Side-chain replacements in a minibinder against a WD repeat protein

The target is the WD domain-containing, G-beta repeat-containing protein from Candidatus Kentron sp. DK.

Target sequence: MANGQEIRTFQGYFDWVYSVAFAPDGRTALSGSRDKTLTLWDVASGEEIQTLRGHSNFVVSVAFSPDGQRAASGDVDGMMILWGEE

Starting binder sequence: SFKQYKMKLTFEEVQKAINEISKTTDKEDPSFIEFMTALLAFMVSVDENGKGTFTHTFKGKTFTFKFD

Backbone model:
Amino acid sequence: MANGQEIRTFQGYFDWVYSVAFAPDGRTALSGSRDKTLTLWDVASGEEIQTLRGHSNFVVSVAFSPDGQRAASGDVDGMMILWGEE
Amino acid sequence: SFKQYKMKLTFEEVQKAINEISKTTDKEDPSFIEFMTALLAFMVSVDENGKGTFTHTFKGKTFTFKFD
Repeated sequence: MANGQEIRTFQGYFDWVYSVAFAPDGRTALSGSRDKTLTLWDVASGEEIQTLRGHSNFVVSVAFSPDGQRAASGDVDGMMILWGEE
Repeated sequence: SFKQYKMKLTFEEVQKAINEISKTTDKEDPSFIEFMTALLAFMVSVDENGKGTFTHTFKGKTFTFKFD
């Protein structure tokens, strides 16, 4: 255990989420959902940082690039979207 | 913040393979989800690094993609 803060909850995580990926530095996580969106999470606080929209169906797969600056997502129709920092 | 962008590399062969599989597979099949997740990780890594090799077996068929 590194410190006294723990990841608490990702609201809606267990009921709607198909996949989770942690960024390489462990500070953020990305989840894919039945609501056709991805959510970027702050791991330490468990709070949502951003919602990523673009898929037309359930987002079932997510992944981060090795440097954490990019991510990819896939939905049940095989659509794949690449995401990156501005 | 994260925004959509076009990949620097073209993954047409990969996209075709996933599209074909998704049409004949249960949408929530765990092994399809695992395959897609591994493939997405490969794609973002290759797009960043410019090269890589992916091999994954799904339902008895082996898929190999290489960029160099």

Every structure and binding outcome described here is a computed prediction, not a measurement.

The first mutant carries V44L, in the binder's second helix, and the predicted hold on the target tightens. Valine lies against the target's S65, A71, A72 and L82. Leucine gives up L82, keeps the others and reaches A63, F64 and R70, also making a backbone hydrogen bond with R70. Its extra length probably fills this patch of the target's strands more completely. V44L is carried forward in the running best.

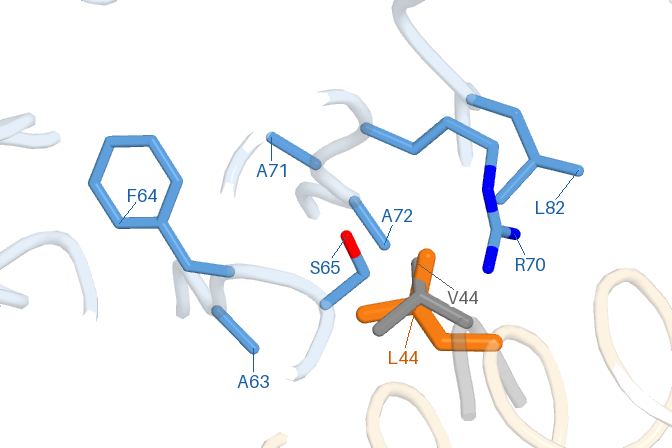
V44L beside target A63, F64, S65, R70, A71, A72 and L82, with the old side chain gray, the new one orange and target residues blue. Dashes in these pictures mark polar contacts in a single prediction; the text counts only contacts that most of the models share.

Applied to this binder, D47V in the same helix is predicted to be detrimental to binding. The aspartate forms a salt bridge with the target's R70 and touches L82. Valine rests against both but has no charge to offer the arginine, and a salt bridge from binder K27 to target D77 also disappears. The lost charge pairing is the likely cost, and D47 stays.

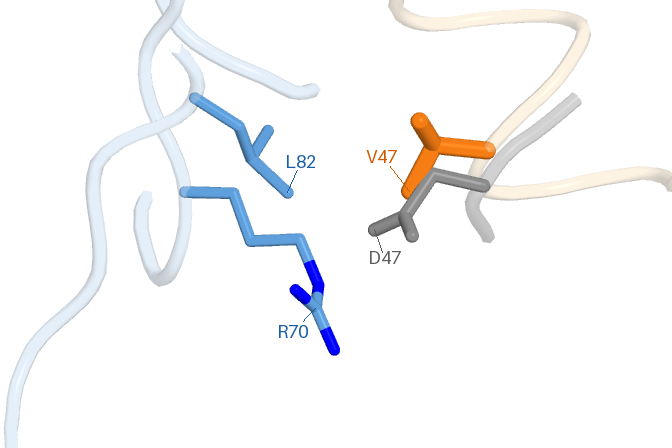
D47V with target R70 and L82.

The next mutant combines K8P, N19K and M36F, and appears in the prediction to improve binding greatly. In the loop after the binder's first strand, K8 has no steady target contact, and proline only grazes the target's L82. In the first helix, N19 is likewise unengaged, whereas lysine lies along target G78 and M79. In the second helix, phenylalanine keeps methionine's contacts with target G74, G78 and M80 and adds S61. Glycines have no side chain, so they leave a surface on which a flat ring could settle. Binder M7 and V14 also come against target M80. The gain cannot be assigned to any one replacement, and all three enter the running best.

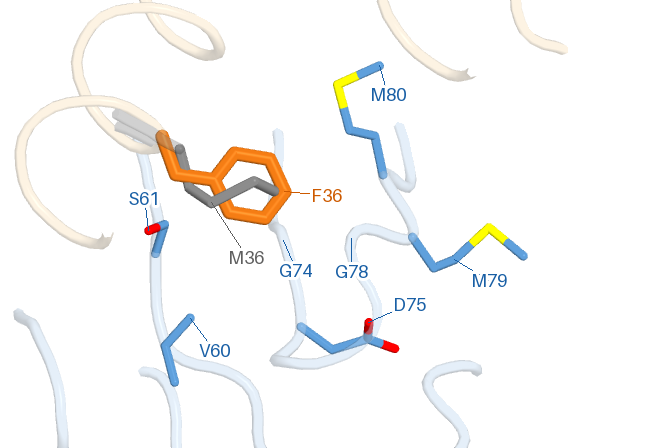
M36F with target V60, S61, G74, D75, G78, M79 and M80.

K3H, in the binder's first strand, is likely neutral for predicted binding relative to the running best. Both lysine and histidine touch the target's E86 and pair with G84 through a backbone-to-backbone hydrogen bond. That bond does not require a particular side chain, which may explain the tolerance. K3 is kept.

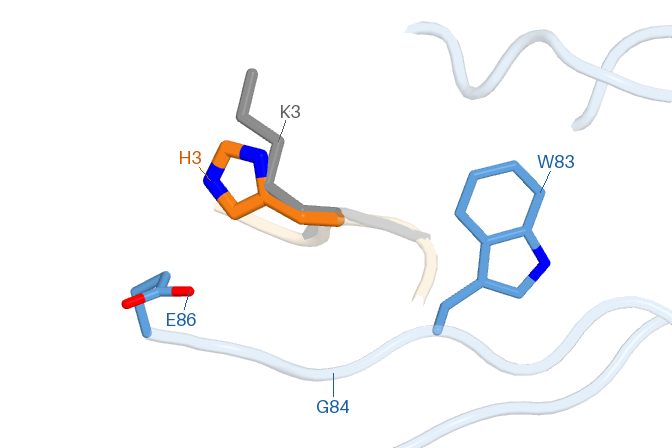
K3H with target W83, G84 and E86.

E48D, in the second helix, seems to leave the computed affinity intact. Glutamate touches the target's P66 and D67, with its negative charge close to that of D67. The shorter aspartate loses this packing and gains a salt bridge with target R70, but remains near D67. The gain and loss may cancel, so a new salt bridge need not mean a better design. E48 remains.

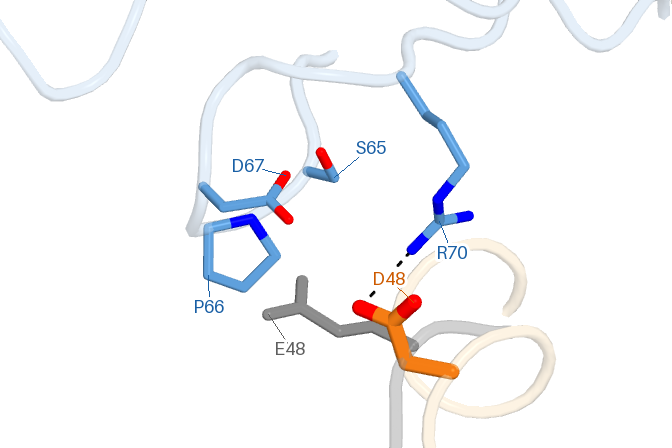
E48D with target S65, P66, D67 and R70.

With M43V, also in the second helix, the modelled engagement with the target likely intensifies. Methionine rests on the target's M80, while valine only brushes M80 and L82, and binder I18 loses its contact with M80 as well. The contacts do not explain the improvement, though a smaller side chain might let its neighbours settle more comfortably. M43V joins the running best.

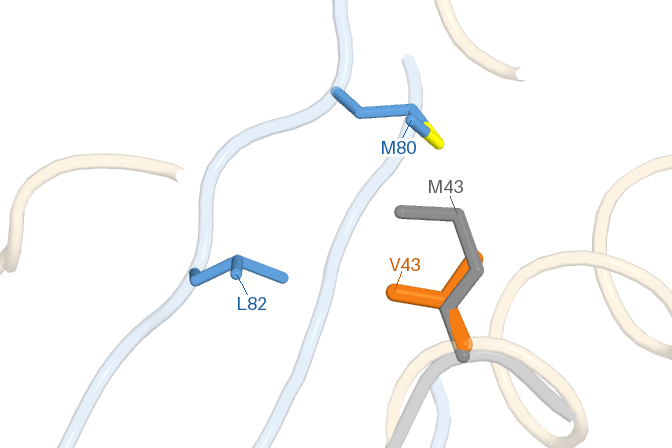
M43V with target M80 and L82.

With F36R, the binder's predicted hold on the target loosens. The phenylalanine ring covers target S61, G74, G78 and M80, and arginine trades that coverage for a hydrogen bond to the backbone of D75. The binder's first helix suffers too, as Q15 and I18 lose contacts with target G78 and S22 loses its hydrogen bond to D77. This site apparently suits a nonpolar side chain better than a charged one, and F36 is retained.

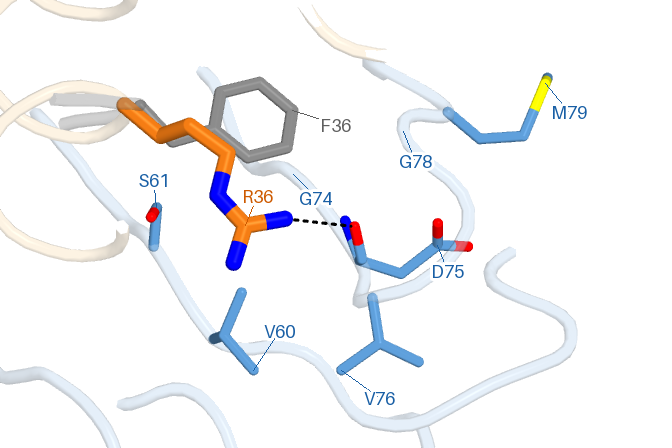
F36R with target V60, S61, G74, D75, V76, G78 and M79.

D47E is predicted to be neutral for binding the target. Glutamate is longer than aspartate but makes the same salt bridge with the target's R70. Taken with the valine mutant, this suggests that the negative charge matters more than the exact length of the side chain. The running best keeps D47.

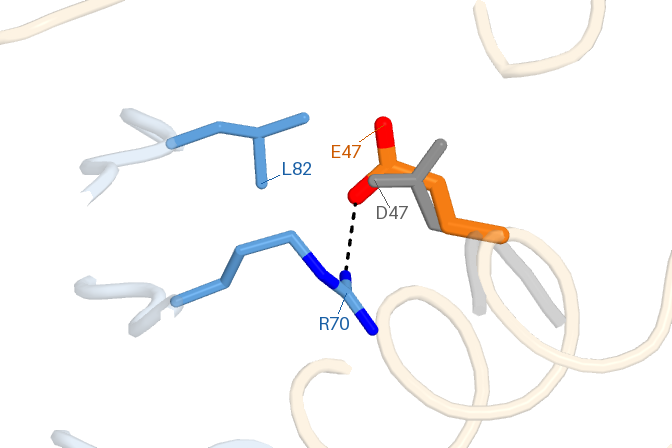
D47E with target R70 and L82.

Together, F11S, I33D and E48R appear to impair modelled binding severely. Binder F11, in a loop, makes only glancing contact with target M80, and serine has no steady contact. In the second helix, I33 sits against target V60 and has a backbone hydrogen bond with S61, whereas aspartate merely skims S19, V60 and S61. Arginine at binder position 48 removes the like-charge pairing with target D67 but finds no steady partner. Binder M7 and V14 also come away from target M80. A charge beside the nonpolar V60 could be costly, as could the loss of a ring that may support the binder's own fold, but the effects cannot be separated. None of the three is adopted.

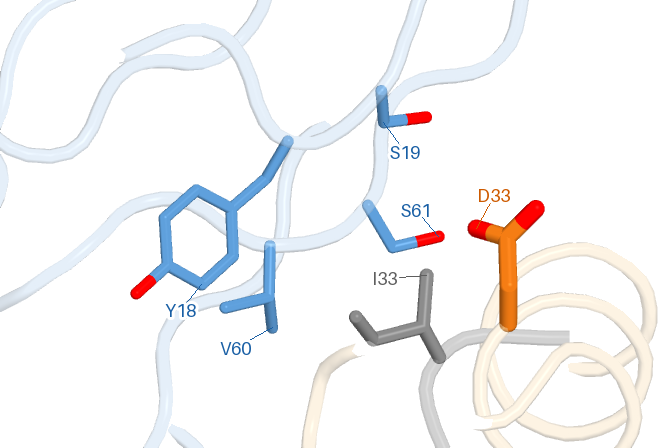
I33D with target Y18, S19, V60 and S61.

Relative to the running best, K3I is likely neutral for computed binding. Lysine touches the target's E86 and, in the current model, forms a salt bridge with it. Isoleucine loses both interactions but preserves the backbone pairing with G84. As with histidine, the main chain seems to do the important work here. K3 stays.

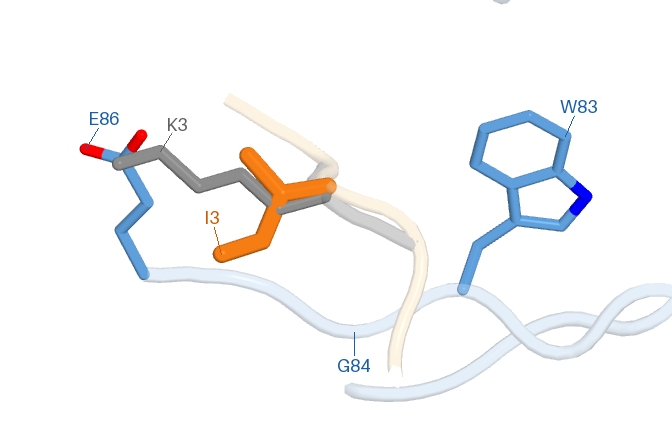
K3I with target W83, G84 and E86.

L40Y, in the middle of the binder's second helix, seems to diminish predicted affinity sharply. Leucine nestles among the target's S61, V62, A72, S73 and M80. Tyrosine exchanges V62 for G74 and keeps the rest, but binder V14 and Q15 no longer lie against M80, and S22 loses its hydrogen bond to target D77. The larger ring with its polar tip probably fits poorly and disturbs the neighbouring helix. Binder L40 is kept.

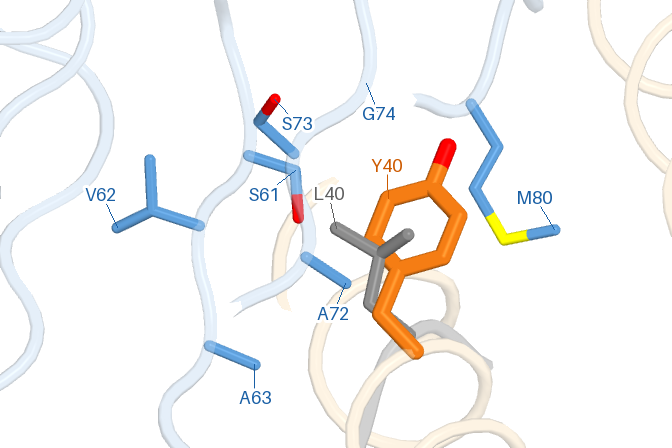
L40Y with target S61, V62, A63, A72, S73, G74 and M80.

With L40N at the same binder position, the computed engagement likely fades by a wide margin. Asparagine adds hydrogen bonds to the side chain and backbone of target S61, but loses V62 and M80, and binder V14 and Q15 again stop packing against M80. The new bonds apparently cannot replace the nonpolar packing. Together with tyrosine, this points to a site that needs both leucine's size and its hydrophobic character. Leucine stays in the running best.

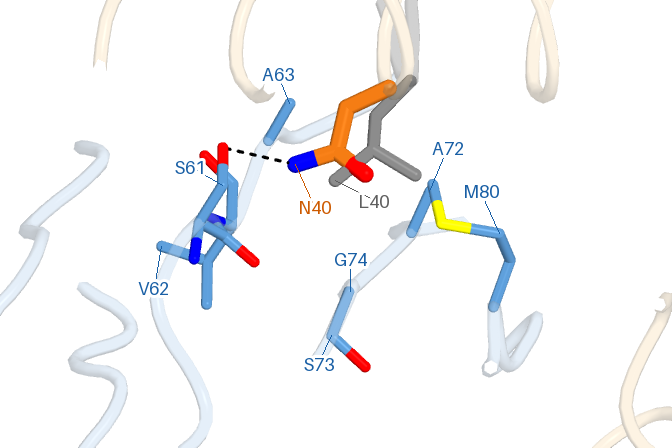
L40N with target S61, V62, A63, A72, S73, G74 and M80.

With I18Y in the binder's first helix, the predicted hold loosens considerably. Isoleucine lies against the target's G78, and tyrosine touches both G78 and M80. However, binder Q15 loses its hydrogen bonds to the backbone of those same residues, and S22 loses its bond to the backbone of target D77. The bulky ring may wedge the helix away from the target, so the added contact comes at its neighbours' expense. I18 is retained.

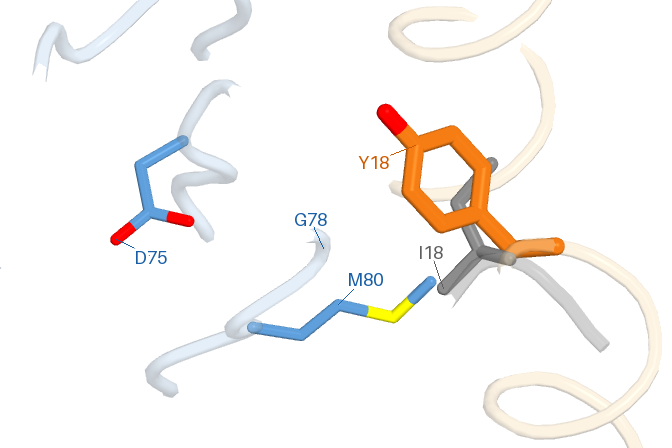
I18Y with target D75, G78 and M80.

F2N, in the binder's first strand, is predicted to be highly detrimental to binding. Phenylalanine is surrounded by the target's L40, L52, F64, Q69, R70, A71, W83, G84 and E85, and has a backbone hydrogen bond with Q50. Asparagine is left with only a hydrogen bond to Q50. A small polar side chain presumably leaves this largely hydrophobic pocket unfilled, depriving the strand of its anchor. F2 stays.

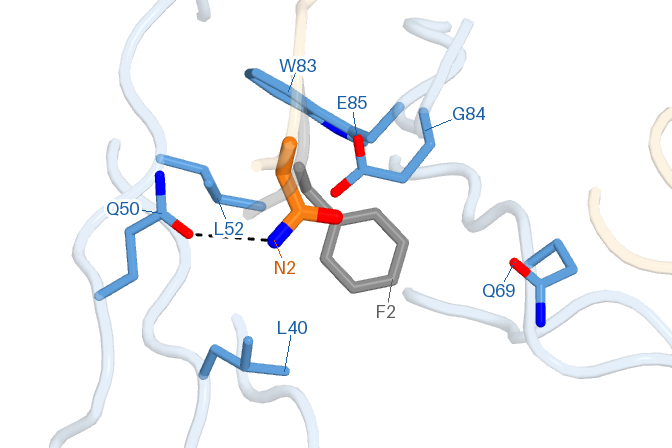
F2N with target L40, Q50, L52, Q69, W83, G84 and E85.

V14H, in the first helix, appears to impair predicted binding greatly. Valine sits against the target's M80, which histidine hardly reaches, although binder L39 now touches it. So modest a change in contacts does not fully explain the size of the loss. The larger, more polar ring may also disrupt packing within the binder. V14 is kept.

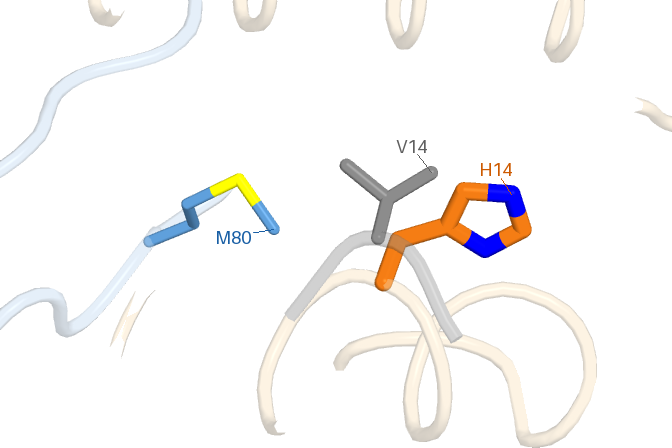
V14H with target M80.

E28D, in the loop between the binder's helices, is likely neutral for modelled binding relative to the running best. Glutamate both hydrogen-bonds to the target's Y18 and lies against it. Aspartate keeps only the hydrogen bond, which suggests that the extra packing contributes little. E28 remains.

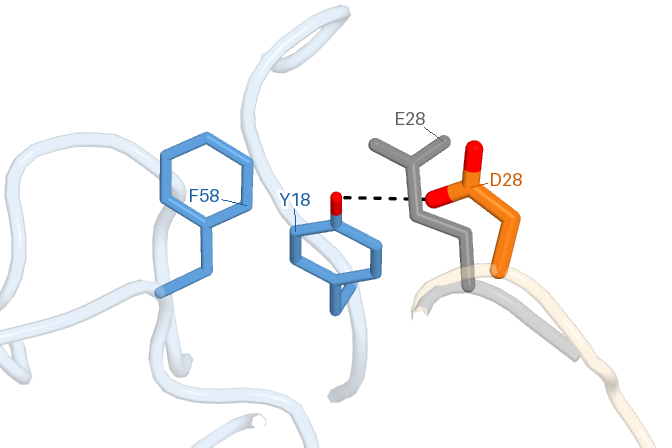
E28D with target Y18 and F58.

The best design overall is the one reached with M43V, and it carries K8P, N19K, M36F, M43V and V44L. It is predicted to bind far better than the starting design, and its interface is modelled with confidence.

Final binder sequence: SFKQYKMPLTFEEVQKAIKEISKTTDKEDPSFIEFFTALLAFVLSVDENGKGTFTHTFKGKTFTFKFD

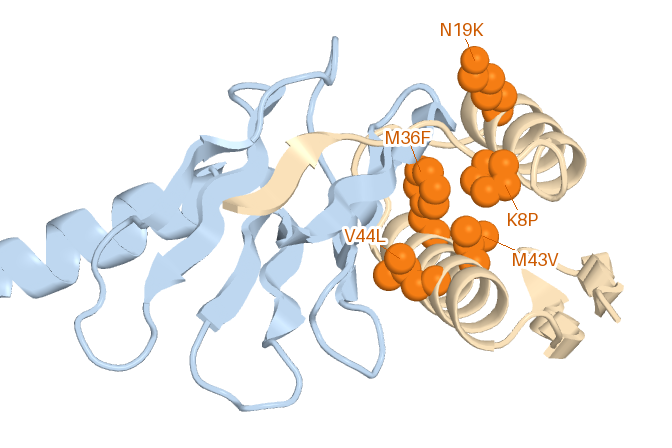
The whole final complex, with the target pale blue, the binder pale orange and the side chains that differ from the start as orange spheres.

For this target, the predictions favor well-fitted nonpolar side chains at several binder positions. F2 fills the pocket lined by target L40, L52, F64 and W83. In the second helix, leucine at position 40 covers target V62, A72 and M80, and leucine at 44 extends that packing to A63 and F64. Position 36 does better with phenylalanine than with arginine over target G74 and G78, and position 43 prefers valine to methionine. In the first helix, compact V14 and I18 suit target M80 and G78, apparently leaving room for binder Q15 and S22 to hydrogen-bond to the target's backbone.

Among the polar contacts, the predictions favor an acid of either length at binder position 47, facing target R70. Position 3 tolerates varied side chains while its backbone pairs with target G84, and positions 28 and 48 accept either acid. The changes to avoid are polar or charged side chains at binder positions 2, 36 and 40, bulky polar rings at 14, 18 and 40, and loss of the charge at 47. In these models, a new hydrogen bond does not make up for losing a well-fitted nonpolar anchor.